# A nanobody against the helix and strand of a SirA family protein

How do you grip a surface that offers so little charge? Our target is a SirA family protein from Paracoccaceae, and the site is a helical face with a strand beside it. It presents mostly small nonpolar side chains, along with a methionine, a phenylalanine, a histidine and some exposed backbone.

Here is the target: MNTGVGQGEVELDCEGLLCPLPVLRARKRLLAMAPGQVLALRASDAMAAVDLPHFCAGAGHEFLGAESVGAVTVYRIRRGADQQNAGE

And here is the starting nanobody: ELQLVESGGGLVQAGGSLTVSCAASGFVFGILVDGWSRQAPGKERELVAAIIQGKFLVYADTVKGRFTISRDNAKNTLYLQMNSLKPEDTAMYYCAKYVNRGGGLIAYWGQGTQVTVSG

Here is the predicted structure of the unmutated complex.
């Protein structure tokens, strides 16, 4: 069972939202989080599987994984350090 | 030269199975996102399966439980096993490679392989 949501993770529900909305919401939420905190993001748009890892690489966050849970995928992202992109 | 070549498409009966393959040259699968997209006549191309960072598998809801994406590192080949095929799965299937380049997301595509599901 890899639904790890709730282990001090910040939850964000993006089910039903289409690209680019899940990434925009993730960006906003991650900026409000402390480095090292984990975002658990639910998305149903298949393109989130491309957009979220790409966003993490550019913004300095760590892409931890993706897990299918019914009709949605739960993406886990660790908030990066306050350096280049994380503080914006 | 960077190239993706799909193969293995064909005509199959509804309920049947088919595996399509993508051979890569100039690319290494397992970095950022590798996937399969499809385009039916008159429709936009849609992503149906992806492997993130060579580890995490994601599927479109319409194919979950029926399609399996995988790769063979030794052959640098990406696969899509399609089971329980339906007429609505009829489409040109494209291998896709997404890379981060200069801060931008760049997609590379092959020429596609046709899958036609009858009945």
């Amino acid at each position: 069972m890899n639904t790890g949501v709730g282990q001090g993770e910040v939850e964000l529900d993006c089910e039903g939202l289409l690209c680019p909305l899940p990434v925009l919401r993730a960006r906003k939420r991650l900026l409000a989080m402390a480095p090292g905190q984990v975002l658990a993001l639910r998305a149903s748009d298949a393109m989130a599987a491309v957009d979220l890892p790409h966003f993490c690489a550019g913004a300095g966050h760590e892409f931890l994984g993706a897990e299918s849970v019914g009709a949605v995928t739960v993406y886990r992202i660790r908030r990066g350090a306050d350096q280049q992109n994380a503080g914006e | 030269e960077l190239q993706l070549v799909e193969s293995g498409g064909g005509l199959v009966q509804a309920g049947g199975s088919l595996t399509v393959s993508c051979a890569a040259s100039g690319f290494v699968f397992g970095i950022l996102v590798d996937g399969w997209s499809r385009q039916a006549p008159g429709k936009e191309r849609e992503l149906v399966a992806a492997i993130i960072q060579g580890k995490f598998l994601v599927y479109a809801d319409t194919v979950k439980g029926r399609f399996t994406i995988s790769r063979d590192n030794a052959k640098n080949t990406l696969y899509l096993q399609m089971n329980s095929l339906k007429p609505e799965d009829t489409a040109m299937y494209y291998c896709a490679k997404y890379v981060n380049r200069g801060g931008g997301l760049i997609a590379y595509w092959g020429q596609g392989t046709q899958v036609t599901v009858s009945g």

Every structure and every change in binding here is computed, and none is measured. Numbering runs sequentially along each chain, without an antibody scheme.

At the start, the binder's CDR1 and CDR3 loops cover the target helix around Val50, Pro53 and His54, while CDR2 reaches across to the strand at Phe63. We compare each trial with the best design so far, which we call the template.

## CDR3 beside the target's histidine

We begin in CDR3, where changing asparagine 100 to histidine in the binder is predicted to weaken binding greatly. Asn100 rests against the target's His54. With a ring in its place, the nanobody cannot be placed reliably on the target, so we have no new contacts to explain the loss.

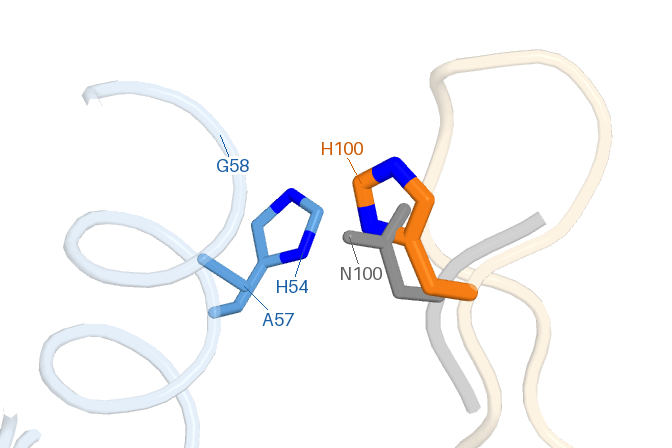
Asparagine 100 (gray) to histidine (orange), overlaid on the template's pose, with target His54, Ala57 and Gly58 in blue. In every panel, a dashed line is a polar contact in that particular model; the description keeps to bonds found in a majority of the models.

The binder with asparagine 100 to valine is expected to bind far less avidly than the template. A branched hydrocarbon replaces the amide next to target His54, and no trustworthy complex emerges. Valine may suit that polar neighbor poorly.

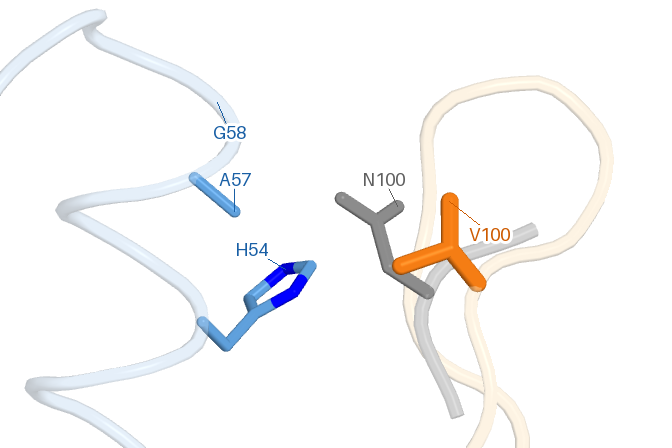
Asparagine 100 to valine, overlaid on the template's pose, near target His54, Ala57 and Gly58.

If we mutate glycine 104 to serine, the model says the binder will bind better. Both residues only graze target His54, and binder Val33 loses its contact with target Pro53, so the contacts don't explain the gain. Perhaps serine makes CDR3 less floppy. Ser104 joins the template.

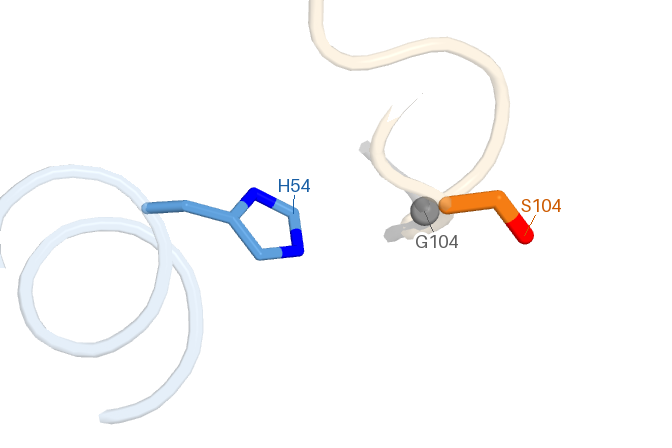
Glycine 104 to serine, beside target His54.

## The nonpolar face of the helix

Valine 33 to leucine, in CDR1, raises a flag for a large predicted loss of affinity. Val33 sits on the target's Val50, whereas the leucine variant has no dependable pose. Both side chains are hydrophobic, which suggests that the trouble is size or shape.

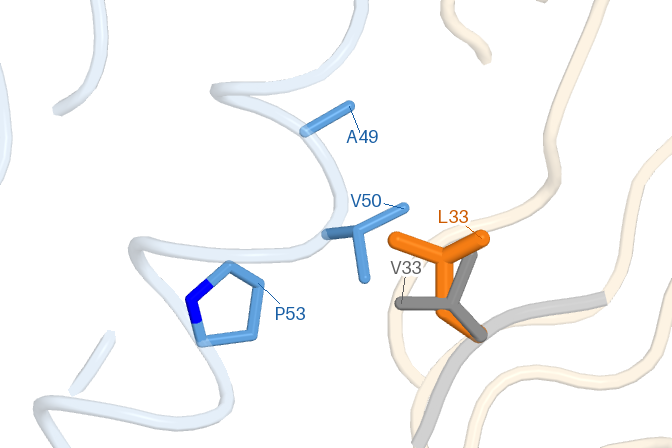
Valine 33 to leucine, overlaid on the template's pose, with target Ala49, Val50 and Pro53.

Back in CDR3, leucine 105 to asparagine sharply weakens predicted binding. Leu105 lies across target Val50 and His54, and without it the binder's position becomes uncertain. Asparagine is similar in shape but polar, and probably makes a poor cover for a valine.

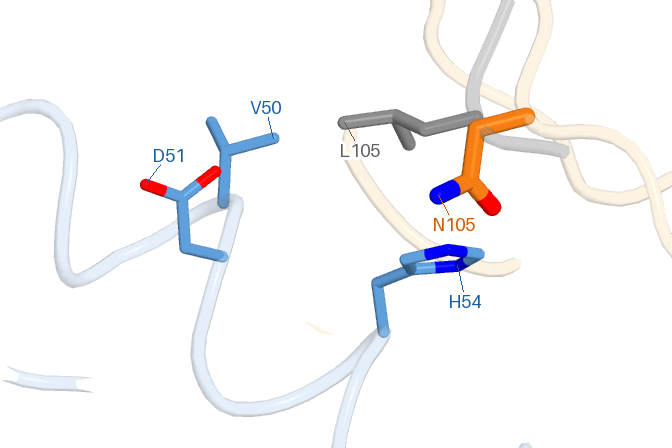
Leucine 105 to asparagine, overlaid on the template's pose, with target Val50, Asp51 and His54.

With valine 58 to serine, in CDR2, the modelled binder should bind less avidly than the template. Val58 presses on target Ala49, while serine only brushes Ala49, Thr73 and Tyr75. One snug nonpolar contact seems to be worth more than several glancing ones.

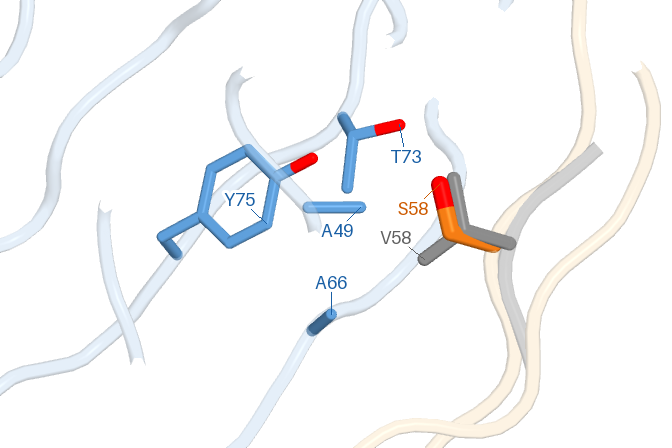
Valine 58 to serine, among target Ala49, Ala66, Thr73 and Tyr75.

If we change isoleucine 52 to methionine, we get far worse predicted binding. This CDR2 isoleucine bridges the target's helix and strand, touching Ala49, Pro53 and Phe63. Methionine gives no convincing complex, possibly because a flexible, unbranched chain fills that junction less firmly.

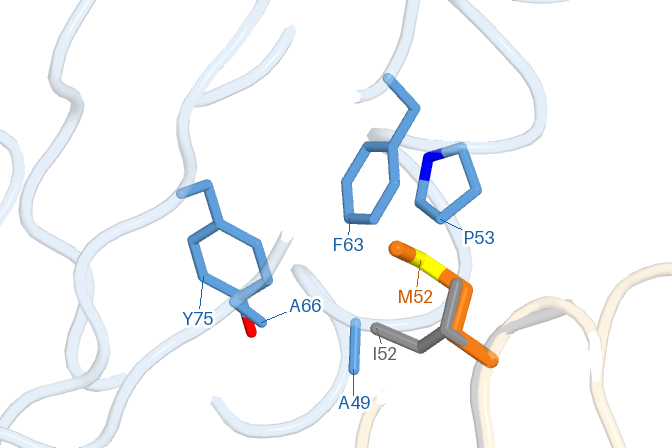
Isoleucine 52 to methionine, overlaid on the template's pose, with target Ala49, Pro53, Phe63, Ala66 and Tyr75.

The next trial pairs glutamine 53 to arginine with serine 104 to glycine, and the flag is for a large computed loss of affinity. In the template, Gln53 in CDR2 skims target Phe63, and Ser104 skims His54. The variant's placement is unreliable. It adds a bulky positive charge and undoes an earlier gain, and we cannot apportion the loss between them.

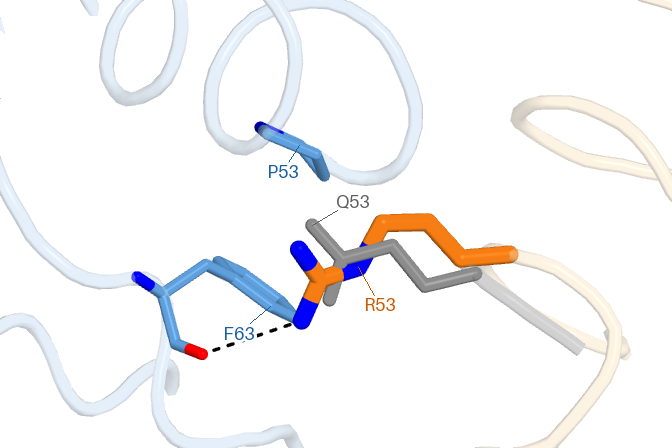
Glutamine 53 to arginine, near target Pro53 and Phe63.

In CDR3, tyrosine 98 to methionine greatly weakens modelled binding. Tyr98 leans on target Val50, and the methionine variant finds no clear way to sit. A broad, rigid ring may be what this contact needs.

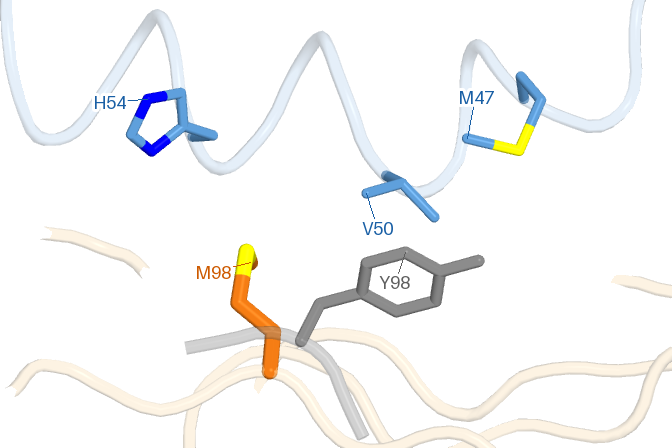
Tyrosine 98 to methionine, overlaid on the template's pose, with target Met47, Val50 and His54.

The binder with leucine 105 to valine is predicted to bind much less avidly than the template. The pose is too doubtful to read, but valine is shorter and may not span target Val50 and His54 as leucine does. Being nonpolar is apparently not enough.

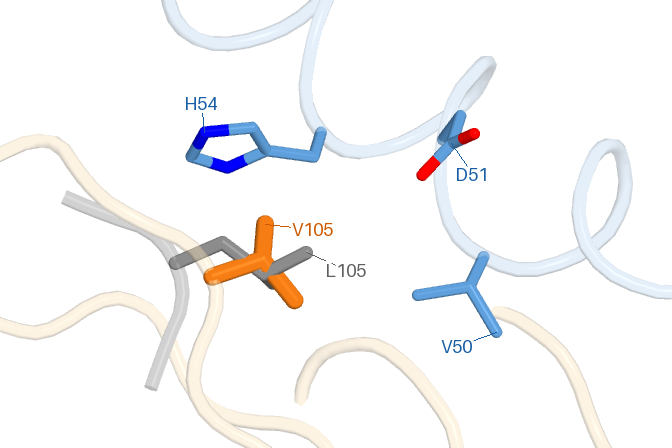
Leucine 105 to valine, with target Val50, Asp51 and His54.

## Along the strand

If we mutate phenylalanine 56 to glycine, we expect far worse binding. This CDR2 ring lies along target Phe63, Leu64 and Gly65, and without it no credible complex forms in the model. Glycine removes the packing surface and loosens the backbone, and either could contribute.

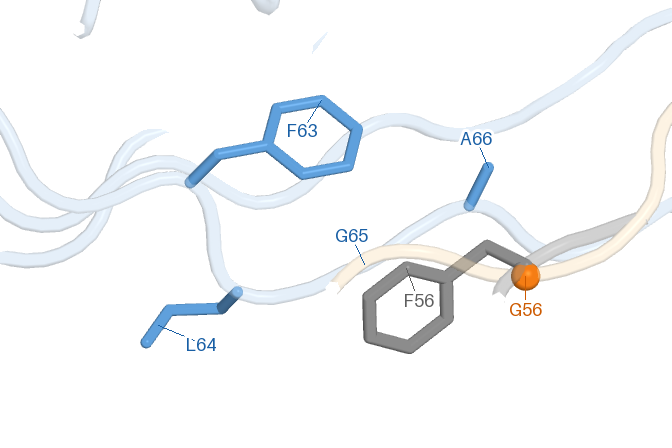
Phenylalanine 56 to glycine, overlaid on the template's pose, along target Phe63 through Ala66.

Phenylalanine 56 to tryptophan is flagged as a predicted gain in affinity. Tryptophan meets the same three target residues, so the likely advantage is that its larger flat ring covers them more fully. Target Gly65 has no side chain, which should let a ring lie close to the backbone. We carry Trp56 forward.

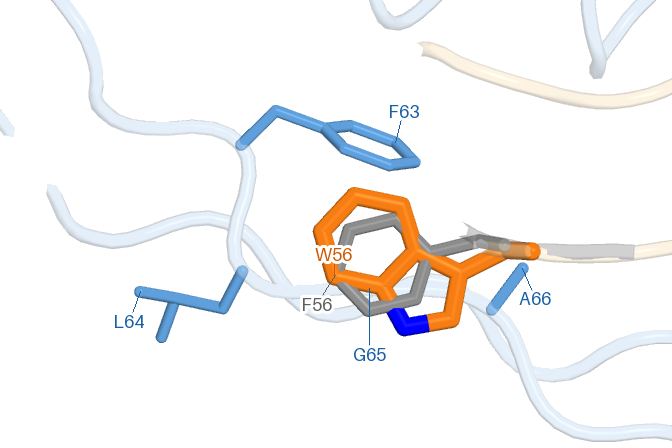
Phenylalanine 56 to tryptophan, along target Phe63 through Ala66.

## Across helix and strand

Returning to CDR3, leucine 105 to phenylalanine severely weakens computed binding. Leucine's fit on target Val50 and His54 gives way to an uncertain pose. With polar, smaller and larger replacements all faring badly, this spot appears to select for both shape and nonpolar character.

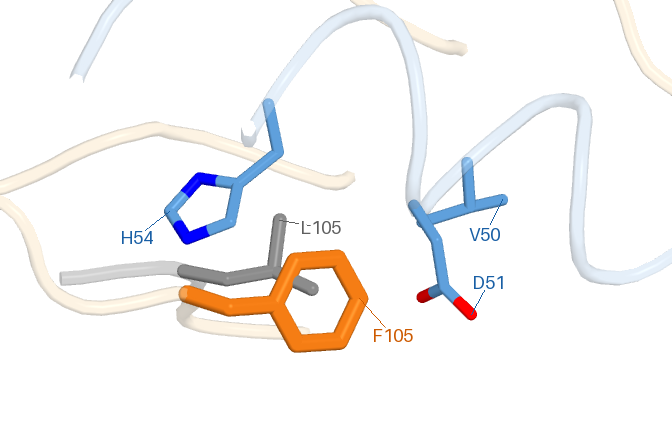
Leucine 105 to phenylalanine, with target Val50, Asp51 and His54.

The binder with asparagine 100 to histidine, now alongside Ser104 and Trp56, is predicted to bind more avidly than the template. Here Asn100 makes only faint contact with target His54 and Ala57. His100 settles against both and hydrogen-bonds to His54, as a flat, polar ring is well equipped to do. Binder Val33 also regains target Pro53.

This same mutation did very badly in the starting design. The intervening mutations may steady the binder enough for histidine to fit. His100 enters the template.

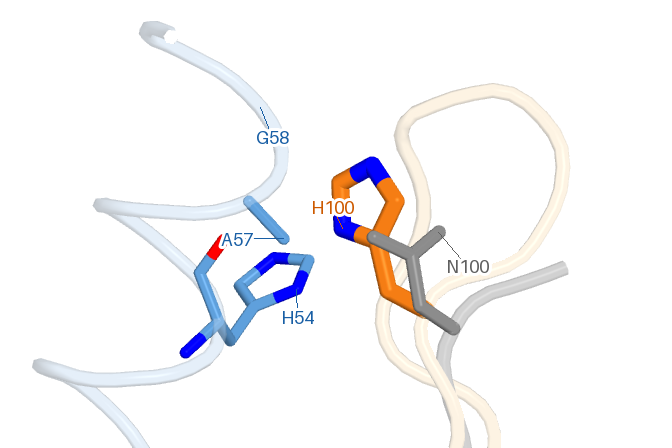
Asparagine 100 to histidine, near target His54, Ala57 and Gly58.

If we now return tryptophan 56 to phenylalanine, the prediction is much worse binding. Trp56 at this point covers the target strand from Phe63 to Ala66, and the smaller ring leaves the complex poorly defined. Notice that both designs pairing His100 with Phe56 fare badly, with or without Ser104. The histidine's benefit therefore seems to depend on tryptophan, which stays.

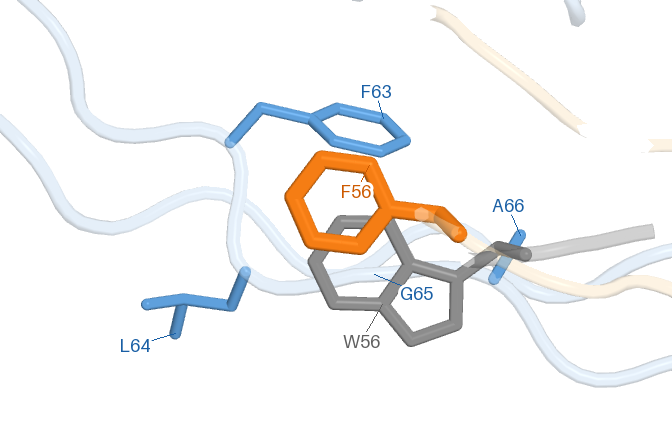
Tryptophan 56 to phenylalanine, along target Phe63 through Ala66.

## The CDR1 and CDR3 loops

Phenylalanine 29 to serine, together with serine 104 to aspartate, draws a flag for higher predicted affinity. Position 29, in CDR1, has no lasting contact with the target in either form. Position 104 still only grazes target His54, and binder Val33 lets go of Pro53 again. These contacts don't account for the gain, and neither mutation can take the credit alone. Both go into the template.

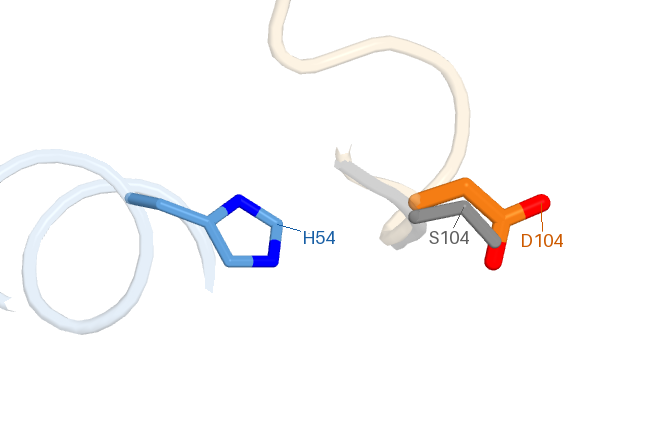
Serine 104 to aspartate, beside target His54.

Within CDR3, tyrosine 98 to phenylalanine plus histidine 100 to serine weakens predicted binding. Tyr98 now touches target Met47 and Val50, whereas phenylalanine keeps only Val50. Ser100 still touches and hydrogen-bonds to target His54, but no longer reaches Ala57. Each mutation gives up some packing, so either or both could be responsible, and we keep neither.

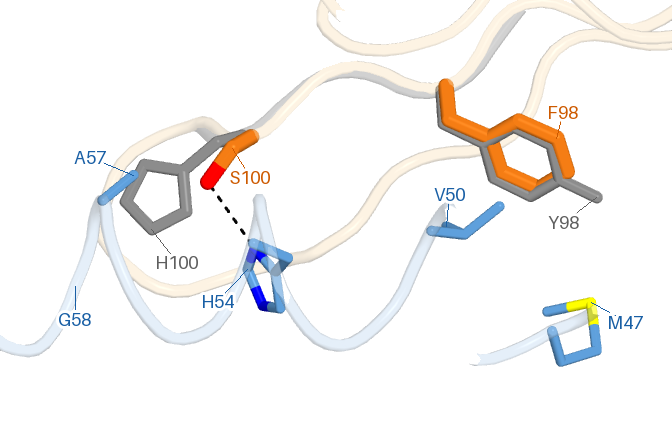
Tyrosine 98 to phenylalanine and histidine 100 to serine, with target Met47, Val50, His54, Ala57 and Gly58.

## The whole interface

The best design in this series differs from the start by Ser29, Trp56, His100 and Asp104. It is predicted to bind far better, and its interface is modelled with confidence.

Here is its sequence: ELQLVESGGGLVQAGGSLTVSCAASGFVSGILVDGWSRQAPGKERELVAAIIQGKWLVYADTVKGRFTISRDNAKNTLYLQMNSLKPEDTAMYYCAKYVHRGGDLIAYWGQGTQVTVSG

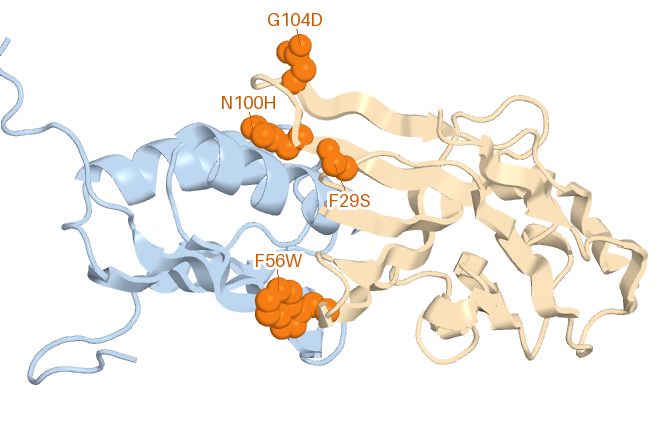
The final complex, with the target pale blue, the binder pale orange and the side chains that differ from the start as orange spheres.

So what does this target want? Over its helix, the predictions favor closely fitted nonpolar side chains on the binder: valines at 33 and 58, isoleucine at 52 and leucine at 105, with the ring of Tyr98 against target Met47 and Val50. Along the strand they favor a broad tryptophan at 56. With that in place, they favor histidine at 100, which both packs against and hydrogen-bonds to the target's His54.

Binder Leu32 and Leu47 add packing, and Lys64 hydrogen-bonds to the backbone of target Gly70, although no trial tests these three. Away from the main contacts, the preferred design has polar residues at 29 and 104.

The predictions argue against making the nonpolar contacts polar, removing the rings at 56 and 98, or treating hydrophobic side chains as interchangeable. On this surface, one carbon more at 33 or one fewer at 105 is enough for a large predicted loss.